The target is a DUF4156 domain-containing protein from Methylococcales.

Target sequence: MQFTAIRRLAAALALTAPLAGCSFVDLTPGGDKVRVLSLNEVGRCTLLGRVSSNTKASIGFIARSKEAVQEEVNRLSRNNAADMHGDTIVPLGPLIDGEQGFNVYRCINP

Starting minibinder: DYIEELKRVIPEAIEEGLKNGSFDPAAYYEYVEEKLERLKEQGEEELYEFKKEIYRELGRYYFERYLEDNPDDEEARRYYEKFKELLA

Folding the sequences together gives this model.
């Protein structure tokens, strides 16, 4: 009896764990060409502007993995950077509460 | 209570970010200032106050850690003073 209930709870957690690790943001063809670099790597690039992106850090009471949230924020920011004709983004600060800001650069033909 | 949980993870997040590159005090100040101004213009008063509280702690840790390693960076010190006024 109790072992059956434990297995159902474990199965439910396993099903929600993959969803907590999934990315819900598609990378556009333009965004696919945008790189994420560090500040030290963009000294020759032209600053175009800034973007701020956010996604949910949890679904209900289940915290999403940091890796999945980071990937979604990166994809959102890379997509938005491409719309600004940027090819590179650099974090302005850490990922906190599903939010992160980036500077947008053009490094190719700056 | 959620705010306090976010505050507990700030040190780890900042240390990870610092490993990846140099902190740019002017760019960080401008980003936070622009973010808060947008929320104010949109009439998002509750979200504005929430973000102010988070940025106050996040920025304090970020600037103080940077200045600990860069004590002679007077431009960063001036931006930290401006940041503290912004988040007052």
């Amino acid at each position: 009896m109790q072992f059956t209930a434990i297995r159902r709870l474990a199965a439910a957690l396993a099903l929600t764990a993959p969803l907590a690790g999934c990315s819900f943001v598609d990378l556009t063809p333009g965004g696919d060409k945008v790189r994420v670099l560090s500040l030290n790597e963009v000294g020759r690039c032209t600053l175009l502007g800034r973007v701020s992106s956010n996604t949910k850090a949890s679904i209900g009471f289940i915290a999403r993995s940091k890796e999945a949230v980071q990937e979604e924020v990166n994809r959102l920011s890379r997509n938005n950077a491409a719309d600004m004709h940027g090819d590179t983004i650099v974090p302005l600060g850490p990922l906190i509460d599903g939010e992160q800001g980036f500077n947008v650069y053009r490094c190719i033909n700056p | 209570d959620y705010i306090e949980e976010l505050k507990r993870v700030i040190p780890e997040a900042i240390e990870e970010g610092l490993k990846n590159g140099s902190f740019d005090p002017a760019a960080y100040y401008e980003y936070v200032e622009e973010k808060l101004e947008r929320l104010k213009e949109q009439g998002e008063e509750e979200l504005y106050e929430f973000k102010k509280e988070i940025y106050r702690e996040l920025g304090r840790y970020y600037f103080e850690r940077y200045l600990e390693d860069n004590p002679d960076d007077e431009e960063a010190r001036r931006y930290y003073e401006k940041f503290k006024e912004l988040l007052a």

All structures and binding effects here are model predictions, and experiments might show something different.

The first mutant carried D24N, and its predicted binding outlook was negative. Aspartate and asparagine at this binder loop position both only grazed the target's L39, while the binder's Y31 lost a hydrogen bond to the backbone of target G101. The swap kept the shape but removed a negative charge, which may have mattered, although the local contacts did not show how. The starting design remained the incumbent, the best so far.

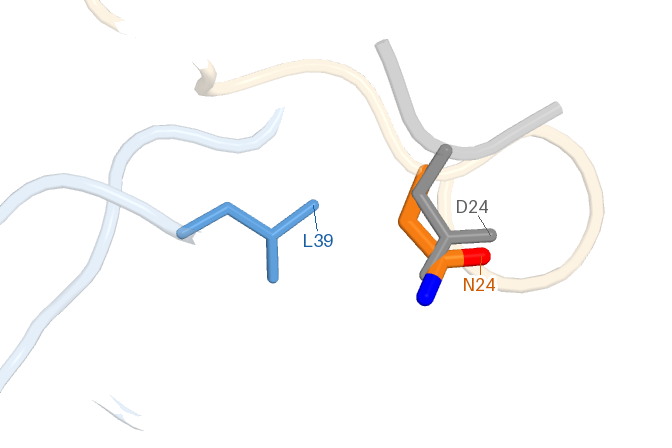
D24N beside target L39, with the old side chain in gray, the new one in orange and target residues in blue. Only one of the repeated predictions is pictured each time, with dashes for its possible hydrogen bonds; the text counts only contacts that most of the models share.

For this binder, I54L in helix 3 was predicted to help binding. Both side chains made only marginal contact with the target's I96, so the contacts did not explain the gain. Leucine generally suits a helix better than the β-branched isoleucine, which may have contributed. I54L was carried forward.

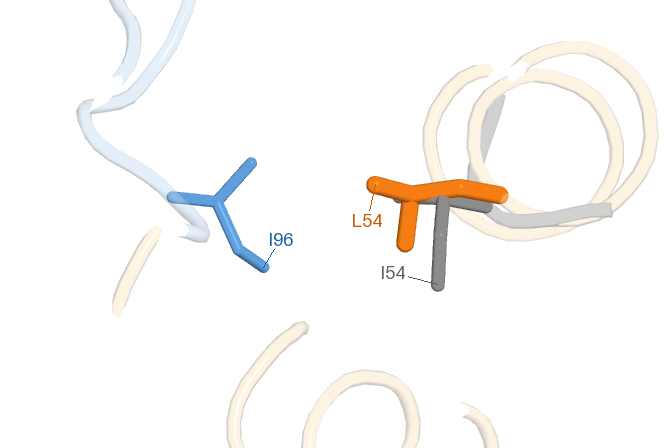
I54L near target I96.

The binder bearing D24N and Y31M was modelled to engage the target less tightly than the incumbent. In helix 2, Y31 had rested against the target's S52, L92 and G101, hydrogen-bonding to S52 and the G101 backbone. Methionine kept L92 and G101 but lost S52 and the hydrogen bonds. Since D24N had been unfavorable alone, the cost of losing the ring could not be separated out.

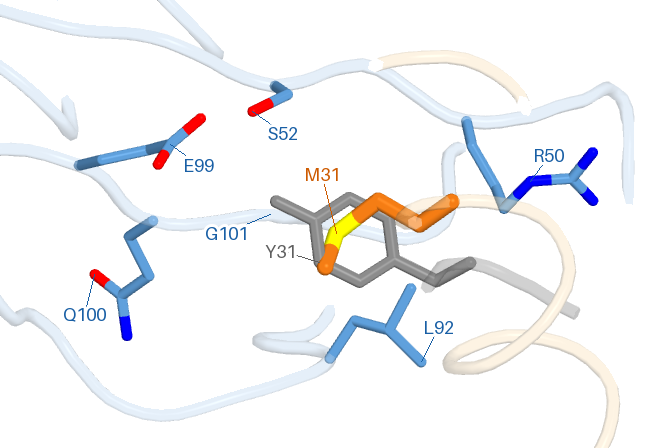
Y31M among target S52, L92, E99 and G101.

The mutant with S22M and D24N was expected to bind more weakly than the incumbent. The binder's loop residue S22 had sat against target L39, whereas methionine lay against P91 and G93, and N24 took up contact with L39. The loop thus met the target differently, but either swap could have caused the decline.

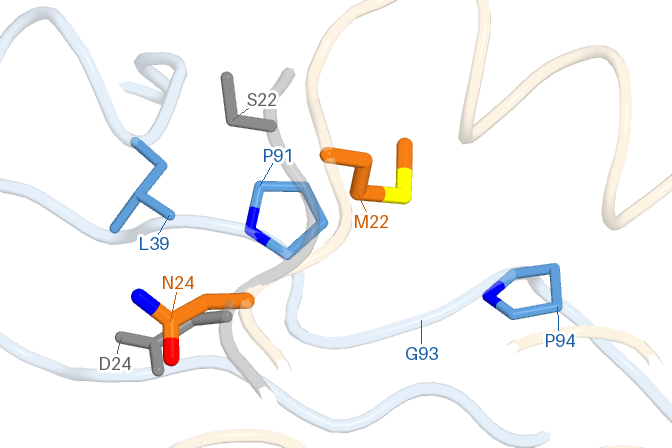
S22M and D24N with target L39, P91, G93 and P94.

Carrying S22D and K51V, the binder was predicted to bind far worse than the incumbent. No reliable bound arrangement emerged, so the new contacts could not be read. Previously, S22 had touched target L39, and K51 in helix 3 had formed a salt bridge with target E99. Valine cannot make that charge pair, a plausible cause of the drop, though neither swap was tested alone.

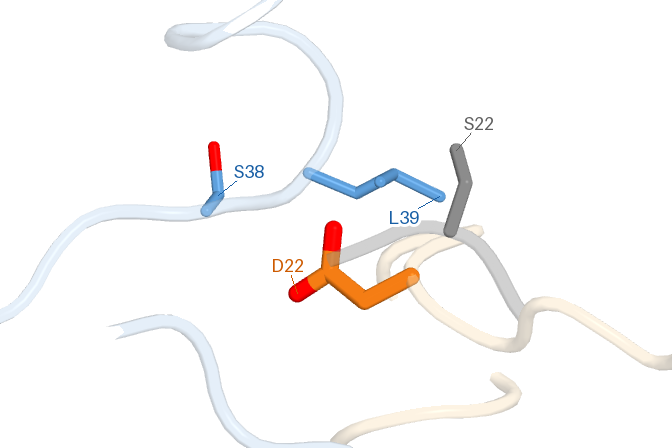
S22D near target S38 and L39, with the mutant laid onto the earlier design's pose.

With N20K and Y31F, the predicted outlook was neutral, and the incumbent stayed. Binder position 20 merely brushed target S38 either way. Phenylalanine at 31 kept contact with target L92 and G101 but gave up S52 and the tyrosine's hydrogen bonds, and the binder's K35 also lost its bond to S52. This suggested that the tyrosine hydroxyl was dispensable.

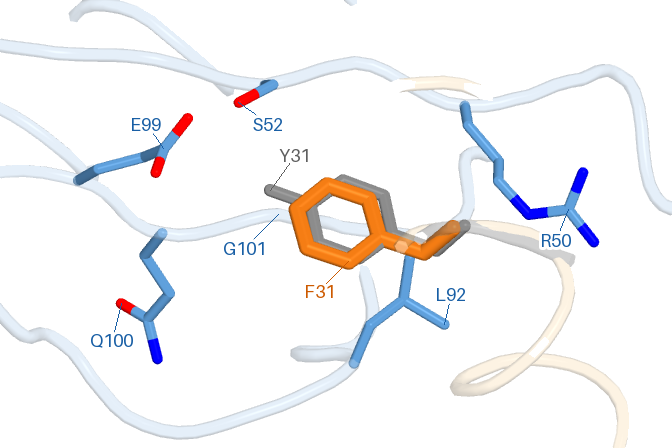
Y31F among target S52, L92, E99 and G101.

L58T, in helix 3, was binding-neutral in the predictions and was not kept. Leucine had leaned on target I96, while the smaller threonine met P94. Elsewhere, the binder's Y31 gained a hydrogen bond to target E99, and its A13 lost contact with P94. These gains and losses may have roughly cancelled.

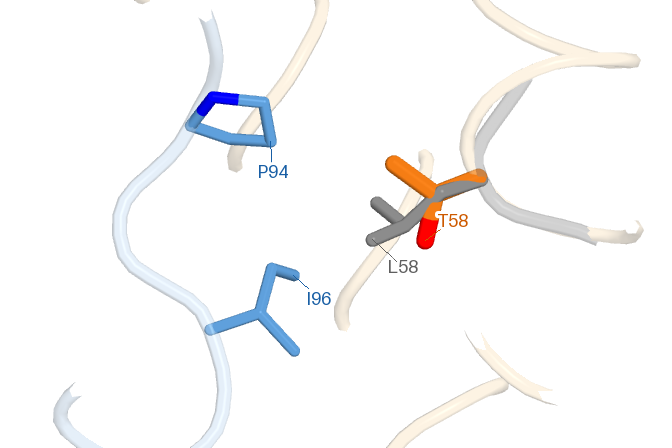
L58T beside target P94 and I96.

The binder bearing I14V and Y62L was computed to engage the target more tightly than the incumbent. I14 in helix 1 had pressed against target P94, and Y62 in helix 3 against G93, but their smaller replacements only skimmed P94. The binder's L58 also lost contact with target I96. Thinner contacts did not explain the gain, though less bulk may have let this target loop settle more comfortably. Both swaps were carried forward.

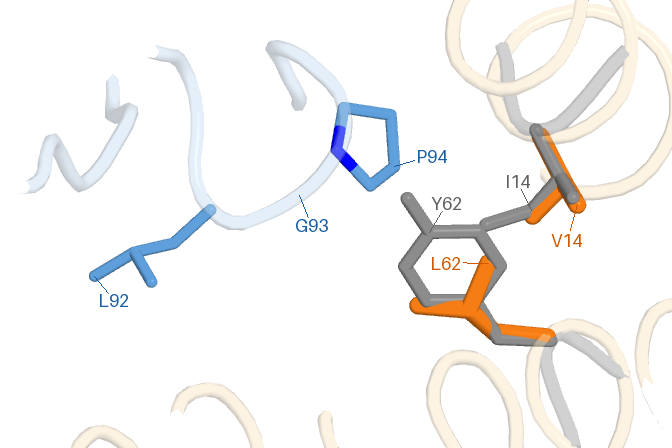
Y62L and I14V near target L92, G93 and P94.

On this new background, the mutant with D24N and Y31M was expected to bind more weakly than the incumbent. Methionine again retained target L92 and G101 while losing S52, and the binder's K35 lost its hydrogen bond to S52 too. N24 shifted from the edge of target L39 to the edge of L92. New contacts from binder A27 to target L92 and binder L62 to target P94 apparently did not compensate.

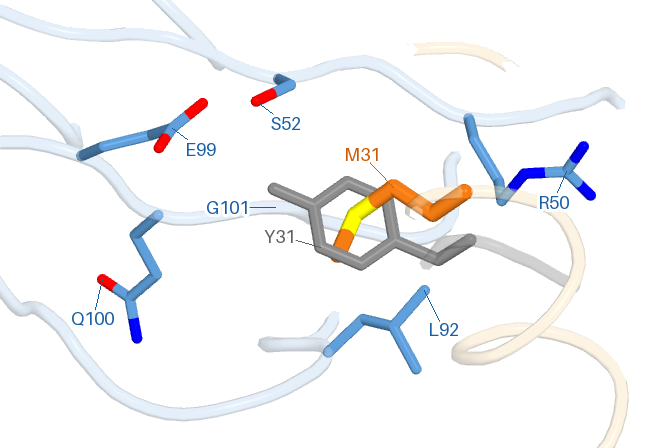
Y31M with target S52, L92, E99 and G101.

Carrying S22M alone, the binder was predicted to bind worse than the incumbent. Serine had lightly touched target L39, whereas methionine lay against P91 and G93 and made a backbone-to-backbone hydrogen bond with G93. The interface looked richer, but the long side chain may have drawn the binder's loop into a less favorable position.

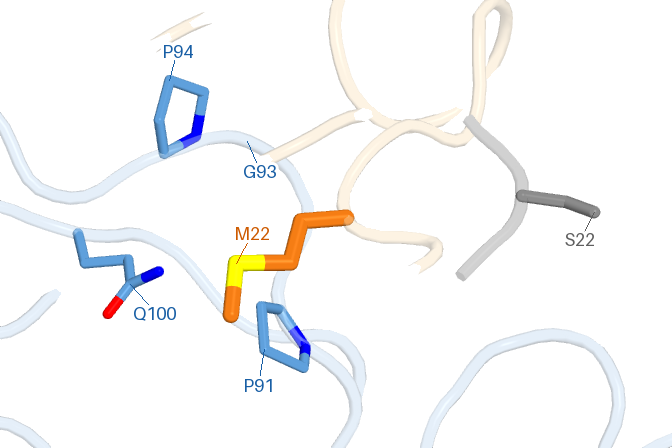
S22M near target P91, G93 and P94, with the old binder laid onto the new pose.

For S22D with Y31F, the predicted outlook was positive. Where serine had only grazed target L39, aspartate nestled against S38 and L39 and hydrogen-bonded to the L39 backbone. F31 lacked the hydrogen bond to target S52 but still covered S52, L92 and G101. The binder's V14 and L18 also gained contact with target P94 and G93, respectively.

A short carboxylate is a good partner for an exposed backbone NH, so D22 may have anchored the loop, though the gain belonged to the pair. The result also pointed to K51V as the likelier cause of the earlier large drop. Both swaps entered the incumbent.

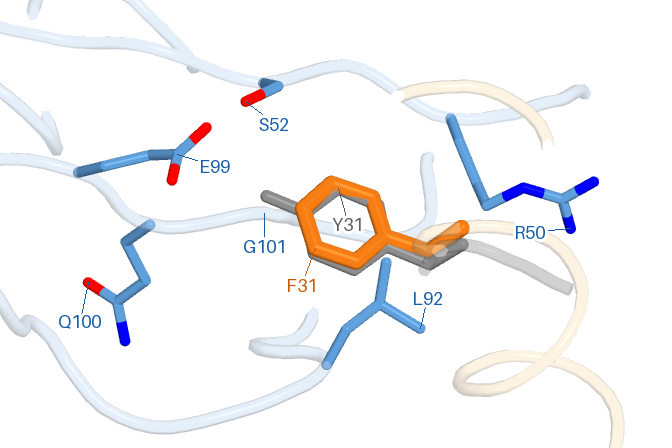
Y31F against target S52, L92 and G101.

Together, R8K and D24N were predicted to hinder binding severely. Binder position 8, in helix 1, had no lasting target contact with either side chain. N24 moved against target L39, D22 picked up target P91 and G93, and the binder's A13, V14 and L18 lost their hold on target P94 and G93. Given its history, D24N was the more likely cause, though R8K could not be excluded.

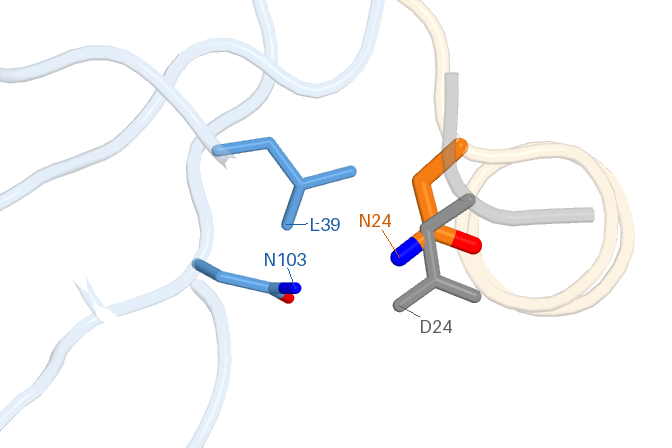
D24N near target L39 and N103.

The binder bearing D22M and F31M was modelled to engage the target far less tightly than the incumbent. Residue 22 abandoned target S38 and L39, including the backbone hydrogen bond, for P91 and G93. M31 lost target S52, and the binder's V14 and L18 came away from target P94 and G93. Removing the loop anchor and the ring together probably disturbed both patches.

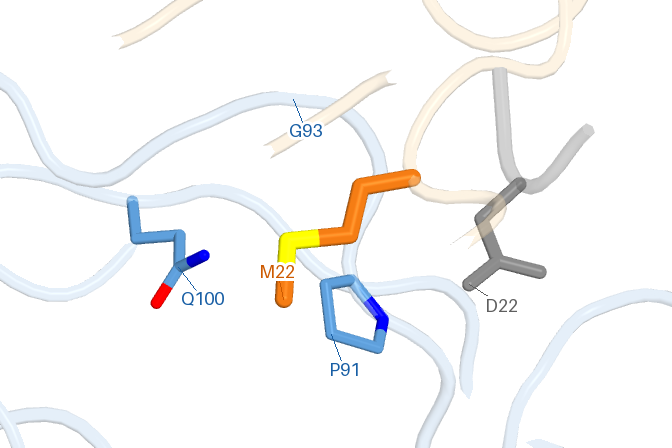
D22M near target P91 and G93, with the old binder laid onto the new pose.

The mutant with N20E and D22M was expected to bind more weakly than the incumbent. Binder position 20 made no steady contact before or after. M22 again left target S38 and L39, touching P91 and bonding to the G93 backbone, while the binder's D24 gained a backbone hydrogen bond with target L92. These bonds apparently could not replace the earlier arrangement, in which binder A13, V14 and L18 had also held target P94 and G93.

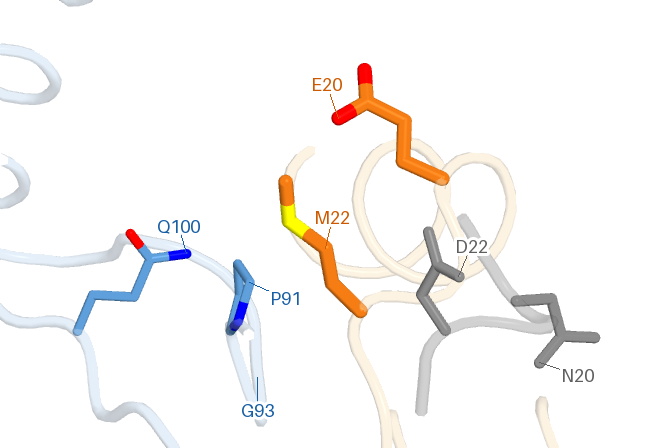
D22M and N20E with target P91 and G93, the old binder laid onto the new pose.

Carrying A27M and L58F, the binder was predicted to bind far worse than the incumbent. A27 in helix 2 had lain just within reach of target R50, L92 and N103, and methionine added only glancing contacts with L47 and Y105. F58 kept target P94 and added I96, but the binder's A13, V14 and L18 lost P94 and G93. One or both larger side chains may have propped the surfaces apart.

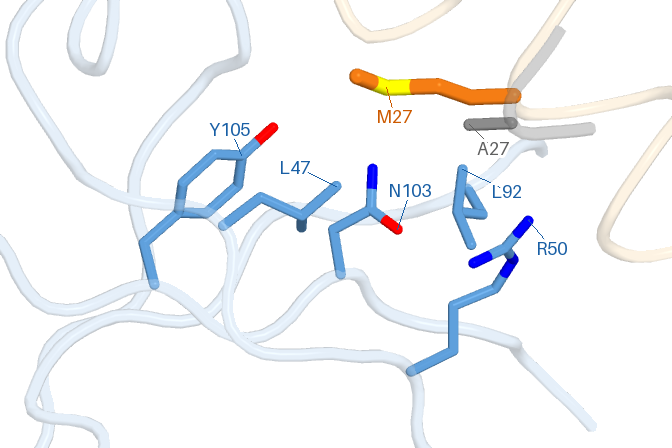
A27M among target L47, R50, L92, N103 and Y105.

With D24N and F31H, the predicted outlook was strongly negative. Histidine kept target L92 and hydrogen-bonded to E99, but lost S52 and G101. N24 formed a backbone hydrogen bond with target L92, while the binder's D22, V14 and L18 slipped off target L39, P94 and G93. A smaller, more polar ring may have covered this patch poorly, although D24N confounded the comparison.

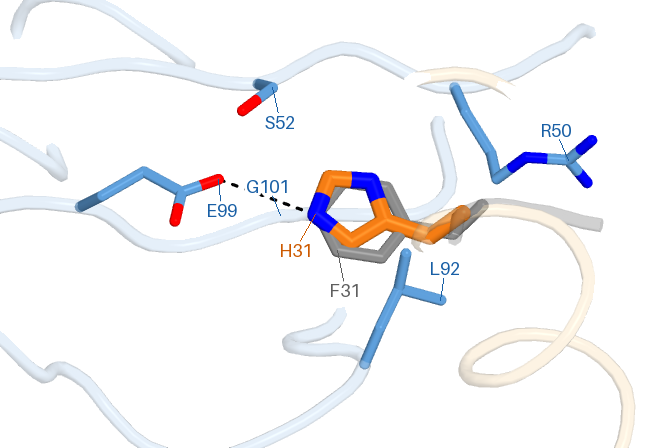
F31H among target S52, L92, E99 and G101.

The combination of E34G and F50H was binding-neutral in the predictions and was not kept. Glycine in helix 2 removed E34's salt bridge with target R50. In helix 3, histidine hydrogen-bonded to target D97, which phenylalanine had scarcely reached, and the binder's L54 also met D97. Either the new contacts offset the lost bridge, or neither mattered much.

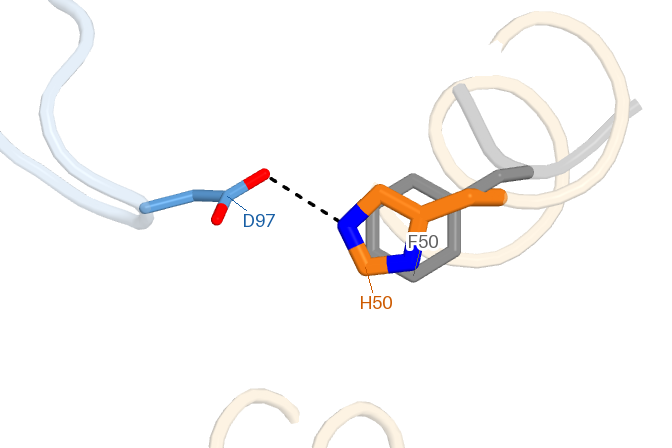
F50H beside target D97.

The binder bearing F31M alone was computed to engage the target less tightly than the incumbent. Methionine retained only target L92, losing S52 and G101. The binder's V14 and L18 lost target P94 and G93, and its Y55 lost a hydrogen bond to target E99, while new contacts formed at binder V9, A27 and Y28. With the swap isolated, the likely lesson was that a broad, rigid ring covered this flat patch better than a flexible chain did.

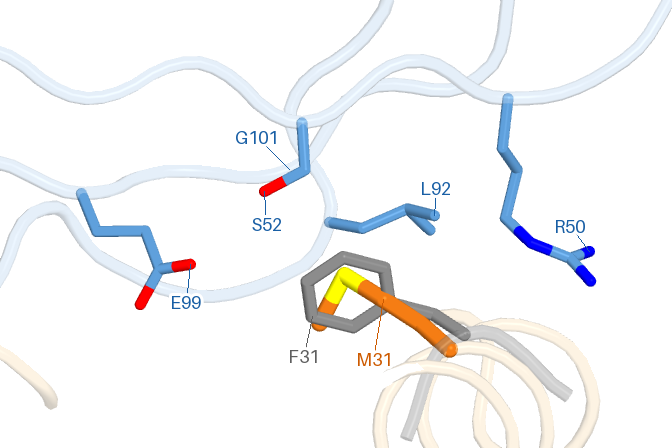
F31M among target S52, L92, E99 and G101.

The best design overall carried I14V, S22D, Y31F, I54L and Y62L. It was predicted to bind far better than the starting design, with a confidently modelled interface.

Final minibinder: DYIEELKRVIPEAVEEGLKNGDFDPAAYYEFVEEKLERLKEQGEEELYEFKKELYRELGRYLFERYLEDNPDDEEARRYYEKFKELLA

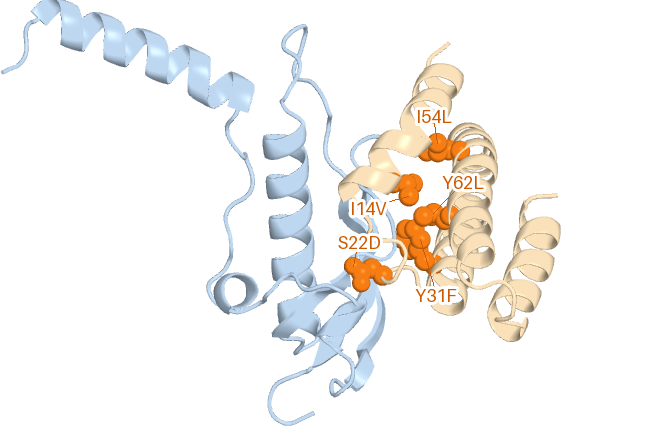
The whole final complex, with the target in pale blue, the binder in pale orange and the side chains that differ from the start as orange spheres.

The predictions favored a binder with an aromatic ring at position 31, spanning the target's S52, L92 and G101. Phenylalanine sufficed, whereas methionine, and histidine alongside D24N, fared worse. In the binder's loop, they favored aspartate at 22, bonded to the backbone of target L39, and keeping aspartate at 24. Methionine at 22 and asparagine at 24 weakened predicted binding in every mutant that carried them.

Around the target's G93 and P94, the predictions favored modest nonpolar side chains, with binder A13, V14, L18 and L58 making the contacts and leucines at 54 and 62 nearby. Threonine was tolerated at 58, but added bulk at 27 and 58 together was strongly disfavored.

Polar partners completed the modelled interface. Binder K51 paired with target D97 and E99 and appeared worth keeping, supported by binder K35 and Y55 at E99 and by Y2 and L6 at D97. Binder E16 paired with target K66, and binder E30 and E34 with target R50, though E34 could be given up alongside F50H. Extra contacts were a poor guide in themselves: the predictions favored those that left the ring, the loop anchor and the fit around target P94 intact.